Mutating a nanobody against an Acetobacter prophage protein

The target is a Mu-like prophage FluMu N-terminal domain-containing protein from Acetobacter, or possibly one domain of it. The binding site consists largely of strands rich in valine and isoleucine, together with nearby loops and a short stretch of helix. The binder is a nanobody (VHH) of 122 residues. Every structure here is computed, and every verdict on binding is a prediction from the modelled interface, not a measurement.

Target sequence: MATPPKKPEIDPALEDAKKAFEGSVAVTSNGHDCVVRPGEIIVICRDPGFRRAGIEHKAMKVYKPGELKKHQLETLRTEPKLEIIEVG

Starting nanobody: QLQLVESGGGLVQAGGSLRLSCTASGFTYLMGWFRQGPGKEREFVASILVRTGFKYYADSVKGRFTISRDNAKNTLYLQMNSLKSEDTAVYYCATPSRRIITINNAENYDYWGKGTRVTVSS

The predicted pose of the binder on its target:
Amino acid sequence: MATPPKKPEIDPALEDAKKAFEGSVAVTSNGHDCVVRPGEIIVICRDPGFRRAGIEHKAMKVYKPGELKKHQLETLRTEPKLEIIEVG
Amino acid sequence: QLQLVESGGGLVQAGGSLRLSCTASGFTYLMGWFRQGPGKEREFVASILVRTGFKYYADSVKGRFTISRDNAKNTLYLQMNSLKSEDTAVYYCATPSRRIITINNAENYDYWGKGTRVTVSS
Repeated sequence: MATPPKKPEIDPALEDAKKAFEGSVAVTSNGHDCVVRPGEIIVICRDPGFRRAGIEHKAMKVYKPGELKKHQLETLRTEPKLEIIEVG
Repeated sequence: QLQLVESGGGLVQAGGSLRLSCTASGFTYLMGWFRQGPGKEREFVASILVRTGFKYYADSVKGRFTISRDNAKNTLYLQMNSLKSEDTAVYYCATPSRRIITINNAENYDYWGKGTRVTVSS
């Protein structure tokens, strides 16, 4: 009596990792690669060294959720020297 | 009103390549590609920040697709390599009018082309 082959079960940890990466965006710039997850914020400054909201800005930096305080983010969003790109 | 016109779609075998173009009637700070497969919602493919050249890719196309722009021609390109059947879709050029966006959210893009169809056969 032959039993049918068992279906592979989905590893819950692998499934959780896939869900955490859904909607991620890869960012590329001359020699720099990174992956930005949903809820993270990319701040791009065309004039590195510029200070705003208590931060000395680099050409590009990715912030995790909560790294920027609400008042900082509100201030940065009004700044013409900064480009704010969110990933959802 | 800003006009976006896509071209370059067609039928191609899996593993093949296509190059899409989008000509814009005006300037914006960010231009991008979305696609809509049969029975699916529009999904983000890639965008480029015009001034800095920073490029953004959905994970599913990273390493296979390359976004670029020719400033002199005011034209956005999408070079699609190693095409798969799941890349079959209508591809749309899009641009926001707002300064702050969620880059992979289609609802944040205000101007859209009519699309160009890409079919990848096995």

Residues are numbered sequentially along each chain, not by an antibody scheme. At the start, binder K55 and Y57 form backbone-to-backbone hydrogen bonds with target T28 and A26, respectively, while binder I101 and I103 do the same with target E86.

1. According to the prediction, the N104W variant binds worse than the starting design. Binder N104 hydrogen-bonds to the backbone of target G23 and G88 and rests against target V25. With tryptophan there, the nanobody cannot be placed reliably. A small amide probably reaches those loop backbones in a way that a bulky indole cannot, and N104 stays.

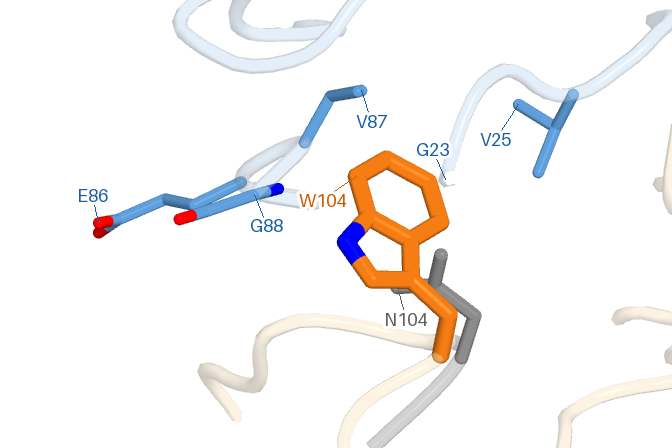
N104W near target G23, V25 and G88, with the old side chain in gray, the new one in orange and target residues in blue. Dashes in these pictures mark polar contacts in a single prediction; the text follows the consensus of the predictions, so the two can differ.

2. The predicted affinity of the R99G, T102S variant comes out behind that of the starting design. Binder R99 hydrogen-bonds to the backbone of target R77, E79 and L82, and binder T102 lies against target E86 and V87. The variant's position is too uncertain to read contacts from. Glycine removes arginine's side-chain donors and serine lacks threonine's methyl group, so either loss could matter. Neither mutation is kept.

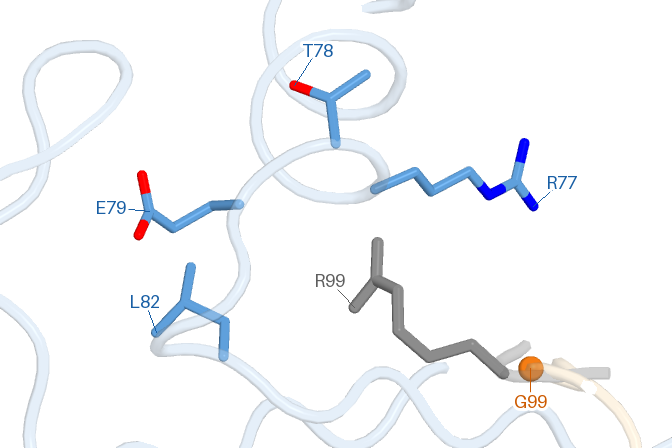
R99G, with the variant laid onto the earlier design's pose, beside target R77, E79 and L82.

3. There is reason to expect that L49K with Y56W makes binding weaker than in the starting design. Binder L49 touches target E83, and binder Y56 sits on a hydrophobic patch made of target V25, V27, I42 and I85. Lysine might seem a good partner for a glutamate, yet no dependable complex emerges. The charge may be poorly accommodated, or tryptophan may crowd the patch. Both are dropped.

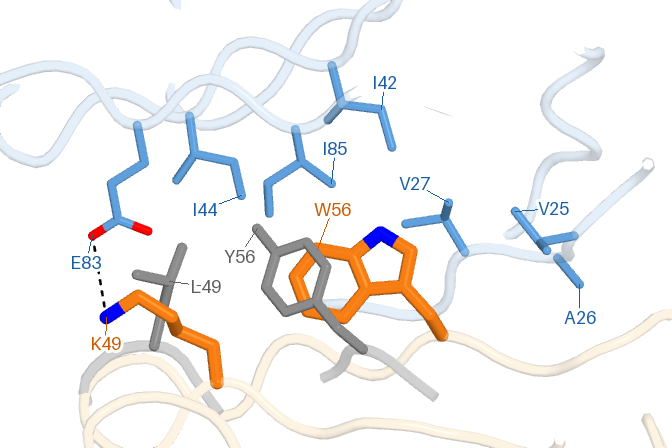
Y56W and L49K with target V25, V27, I42, E83 and I85.

4. Together, the K55R and R99W mutations compromise predicted affinity, so the starting design remains the best so far. Binder K55 bonds to target T28 through its backbone, which arginine could in principle also do. Tryptophan at binder position 99, however, lacks the flexible, donor-rich side chain that reaches the target backbone. That makes R99W the likelier cause, although the variant has no trustworthy placement and the mutations are not separated.

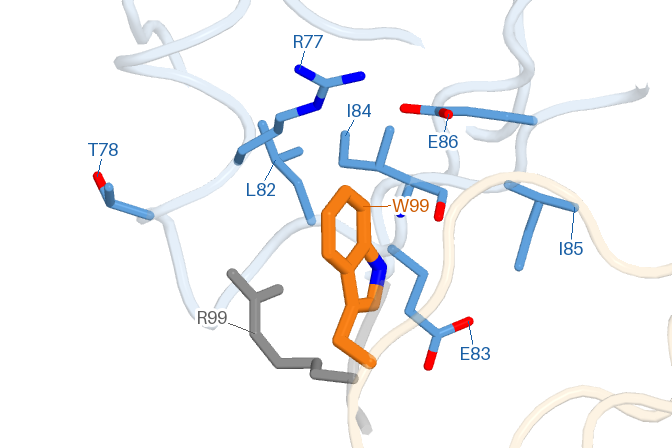
R99W, with the variant superimposed on the earlier design's pose, near target R77, L82 and E83.

5. The model says that Y56F with T102H greatly strengthens the interface relative to the starting design. Binder F56 covers target V25, V27, I42 and I85 just as tyrosine did, but without a hydroxyl, which is costly to bury among nonpolar groups. Binder H102 keeps threonine's contacts with target E86 and V87 and also reaches G88. Elsewhere, binder L49 and T52 meet target I85 and I44, respectively, while binder I100 draws away from target R77 and I84. The credit cannot be divided, and both mutations are carried forward.

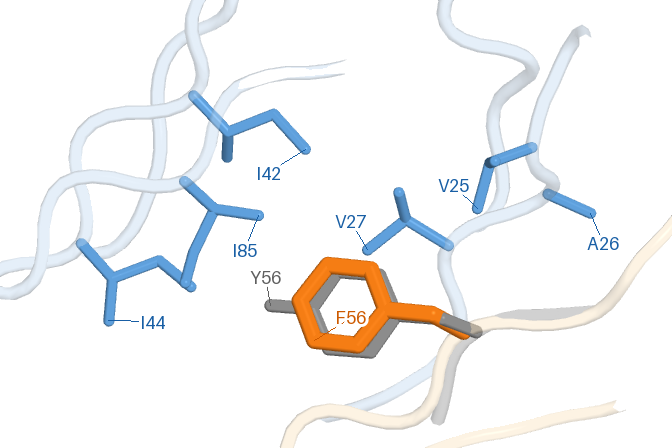
Y56F among target V25, V27, I42 and I85.

6. The F56S, R99N variant is predicted to bind far less tightly than the best design so far, and it is discarded. Its placement is unreliable, so only the old contacts offer clues. Serine takes away the ring that covers the target's hydrophobic patch, and asparagine is probably too short to replace arginine's hydrogen bonds to target R77, E79 and L82.

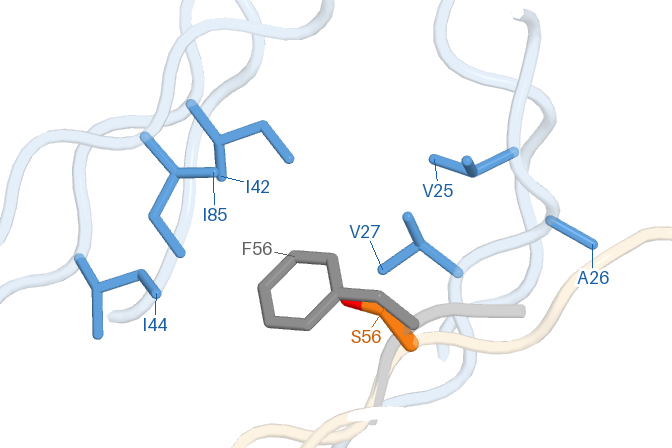
F56S with target V25, V27, I42 and I85.

7. According to the prediction, the L49Y, R51W variant binds far worse than the best design so far. Binder L49 contacts target E83 and I85, while binder R51 lies against the similarly charged target R46. Removing that repulsion looks attractive, but the variant finds no convincing position on the target. Two large aromatic side chains may be more than this region can hold, and neither is retained.

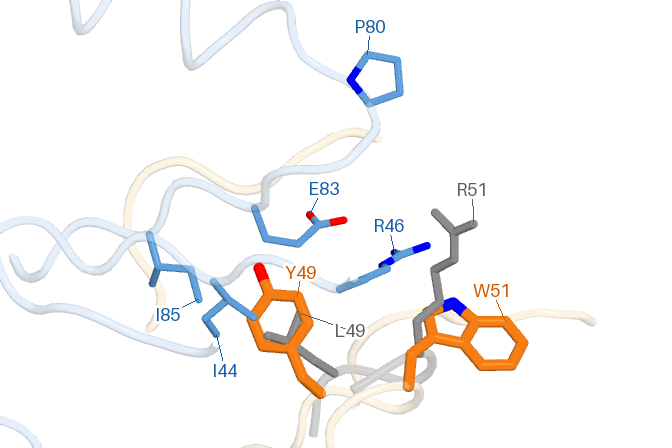
L49Y and R51W near target I44, R46, E83 and I85.

8. The computed affinity of the G53H variant, set against the best design so far, comes out about even. Binder G53 only grazes target T28 and S29, and histidine only grazes T28. There appears to be room for a side chain here but little for it to engage. The mutation is not adopted in this trial.

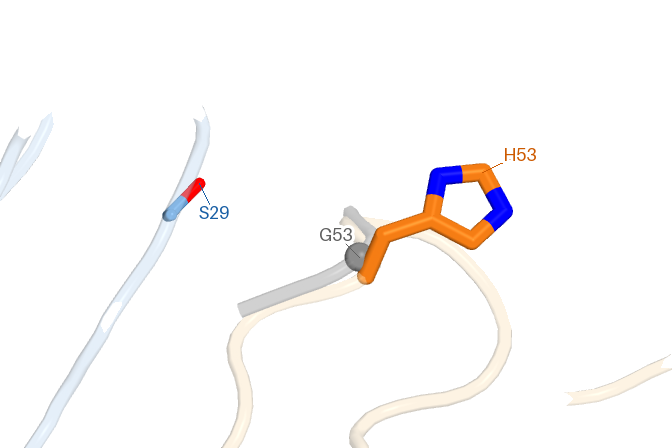
G53H beside target S29.

9. There is reason to expect that R51K with F54L weakens binding relative to the best design so far. Binder K51 keeps a positive charge near target R46 while losing arginine's close contact with it. Binder L54 still touches target S29, I44 and M60, but no longer H32. Contacts from binder L49 to target I85 and from binder T52 to target I44 also vanish. Thinner packing with no relief of repulsion is a plausible explanation, and the pair is set aside.

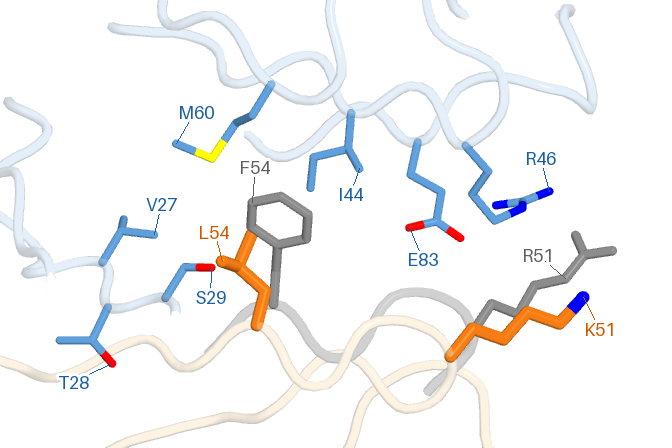
F54L and R51K with target S29, I44, R46 and M60.

10. The F54I and F56Y mutations severely compromise predicted affinity compared with the best design so far, which keeps both phenylalanines. Binder F54 spans target S29, H32, I44 and M60, and binder F56 covers the hydrophobic patch. The variant yields no reliable contacts. Branched isoleucine may fit poorly where a flat ring lay, and tyrosine brings back the hydroxyl. Since the starting design docks with Y56, the hydroxyl alone seems an incomplete explanation.

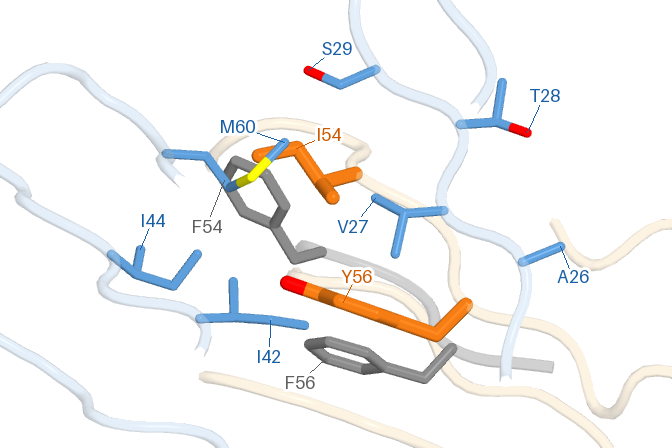
F56Y and F54I with target V27, S29, I42, I44 and M60.

11. The model says that G53H with K55I strengthens the interface over the best design so far, and both are carried forward. Binder I55 preserves the backbone pairing with target T28, adds a backbone hydrogen bond to target S29 and nestles against that residue. Binder H53 merely brushes target S29 and N30. Binder T52 gains a backbone hydrogen bond to target N30 and binder K62 meets target T28, while binder F54 leaves target S29. Because G53H alone changes little, K55I probably drives the gain, perhaps because isoleucine favors an extended strand. It is never tested without H53, though.

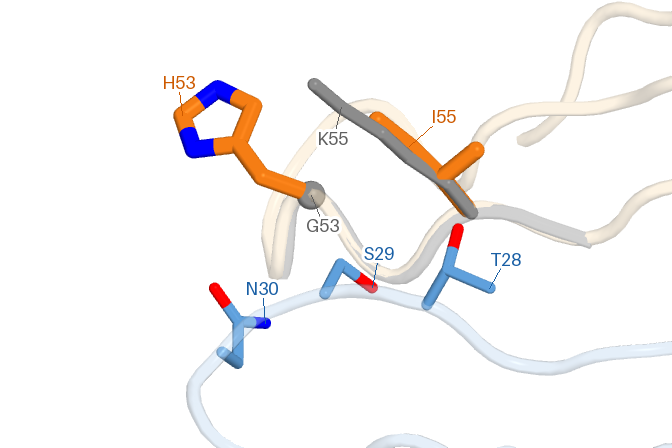
K55I and G53H alongside target T28, S29 and N30.

12. The complex with the L49G, H102Y variant is predicted to be far less tight than that of the best design so far. Binder Y102 keeps histidine's contacts with target E86 and G88, touches V87 and hydrogen-bonds to E86. Binder G49, however, loses leucine's hold on target E83 and I85, and binder T52 loses hydrogen bonds to target N30 and E83. Removing the leucine looks the likelier cause, though it is not isolated. Neither mutation is kept.

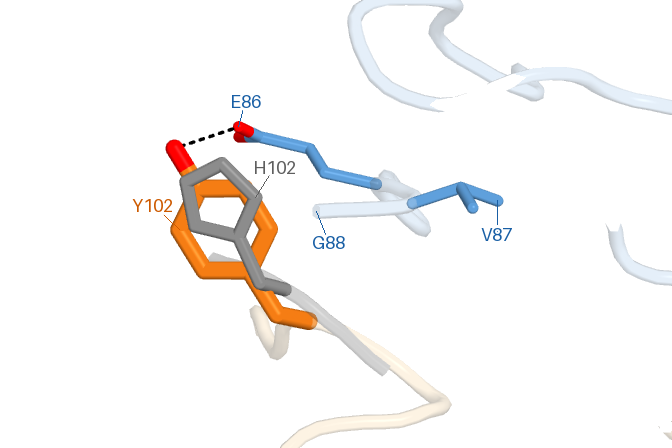
H102Y next to target E86, V87 and G88.

13. According to the prediction, the I100S variant binds better than the best design so far, and it takes over that role. Binder I100 only skims target I84, whereas serine hydrogen-bonds to target R77 and fits against both R77 and I84. Binder I101 also gains a backbone pairing with target I84. The small polar residue may let this segment settle closer to the target strand. That apparently outweighs some lost contacts, including the hydrogen bond from binder R99 to target R77.

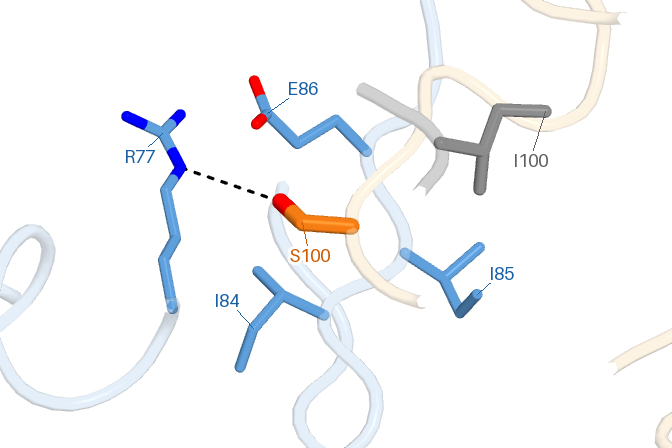
I100S with target R77, I84, I85 and E86.

14. The predicted affinity of the F54W variant comes out roughly level with the best design so far. Binder W54 retains phenylalanine's contacts with target N30, H32, I44 and M60 and extends to V27 and A59, while binder T52 loses touch with target I44. The gains and the loss may cancel, so broader contact need not mean a better design. F54 stays.

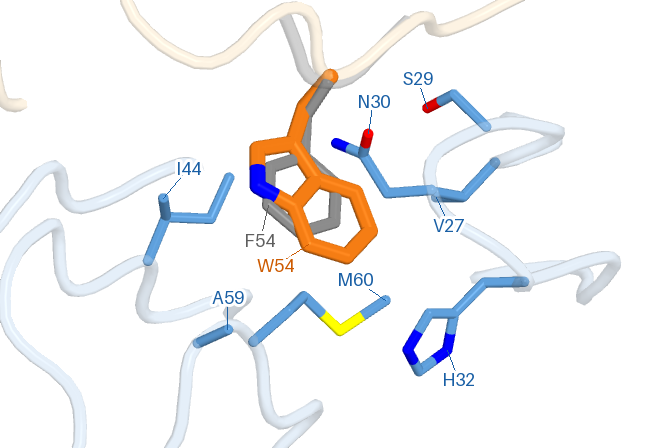
F54W among target V27, N30, H32, I44, A59 and M60.

15. There is reason to expect that Y29F leaves binding about as strong as in the best design so far. Either ring at binder position 29 makes only glancing contact with target E83, so the hydroxyl probably contributes little. Binder R99 picks up a contact with target P80 without evident benefit, and Y29 is retained.

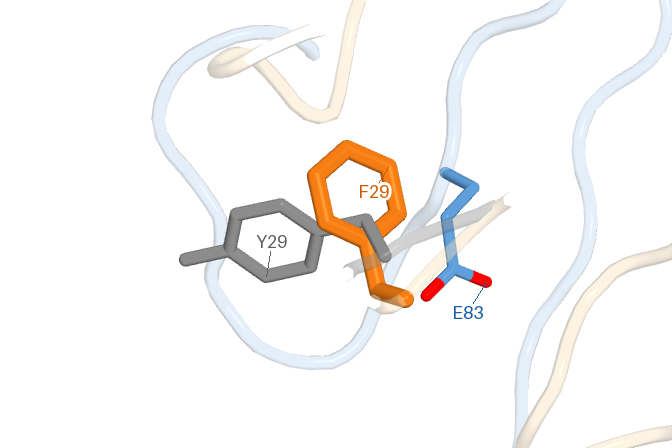
Y29F near target E83.

16. The I101R mutation compromises predicted affinity relative to the best design so far and is not kept. Binder I101 pairs its backbone with target I84 and E86. Arginine keeps only the E86 pairing and brings a positive charge close to target R77. Despite some new contacts elsewhere, binder S100 loses touch with target I84 and binder H102 loses a hydrogen bond to target E86. Repulsion plausibly unsettles the segment.

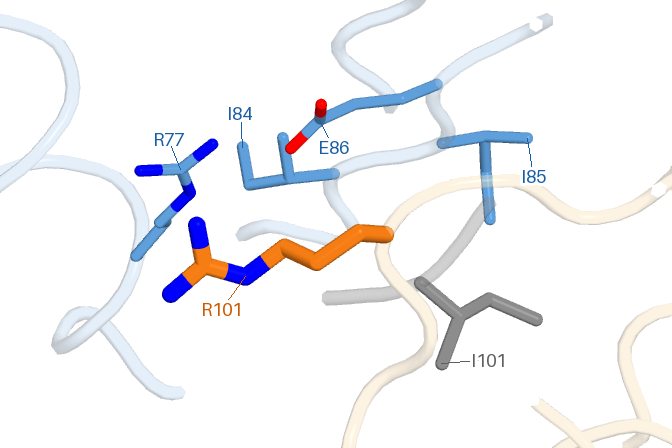
I101R with target R77, I84 and E86.

17. The model says that F56R with I101K greatly weakens the interface compared with the best design so far, and both are rejected. The variant cannot be positioned with confidence. Arginine at binder position 56 would put a charge on the target's hydrophobic patch. Lysine replaces the isoleucine paired with target I84 and E86 and could be repelled by target R77. Either or both may be responsible.

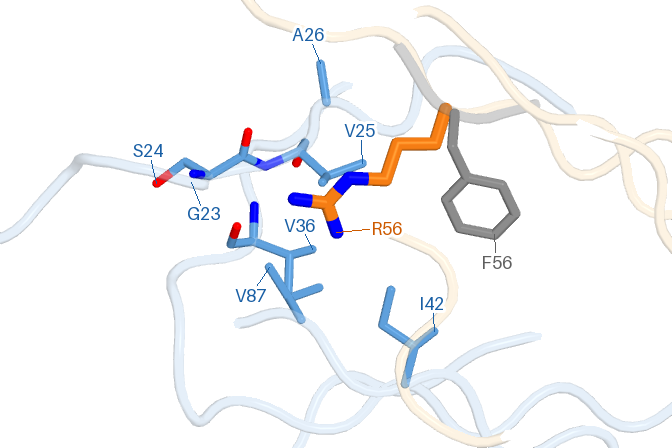
F56R, with the variant laid onto the earlier design's pose, near target V25, A26 and I42.

The best design overall comes from trial 13 and carries G53H, K55I, Y56F, I100S and T102H. Its interface is modelled with confidence, and it is predicted to bind far better than the starting nanobody.

Final nanobody: QLQLVESGGGLVQAGGSLRLSCTASGFTYLMGWFRQGPGKEREFVASILVRTHFIFYADSVKGRFTISRDNAKNTLYLQMNSLKSEDTAVYYCATPSRRSIHINNAENYDYWGKGTRVTVSS

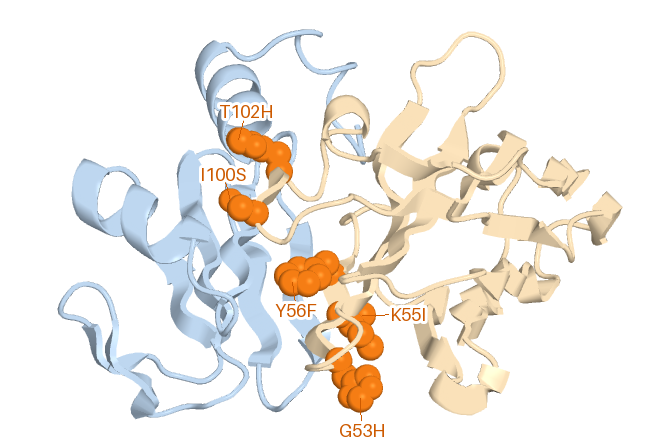
The whole final complex, with the target in pale blue, the binder in pale orange and the side chains that differ from the start as orange spheres.

Against this target, the predictions favor a binder that pairs its backbone with two target strands and covers the neighboring nonpolar surface. Binder positions 55 and 57 pair with target T28 and A26, and binder positions 99, 101 and 103 pair with target I84 and E86. Isoleucine suits binder positions 55 and 101. For the nonpolar cover, the predictions favor phenylalanine at 56, phenylalanine or tryptophan at 54 and leucine at 49.

Around that core, they favor polar binder side chains: arginine at 99 and asparagine at 104 to reach the target backbone, a small serine at 100 for target R77, and histidine at 102 for target E86. Binder positions 29 and 53 appear to matter little. The predictions argue against a positive charge at 101 and a bulky ring at 104. Less certainly, because these mutations are only tested in pairs, they also argue against small polar or charged residues at 56, aliphatic residues at 54, and replacing binder L49 or R99.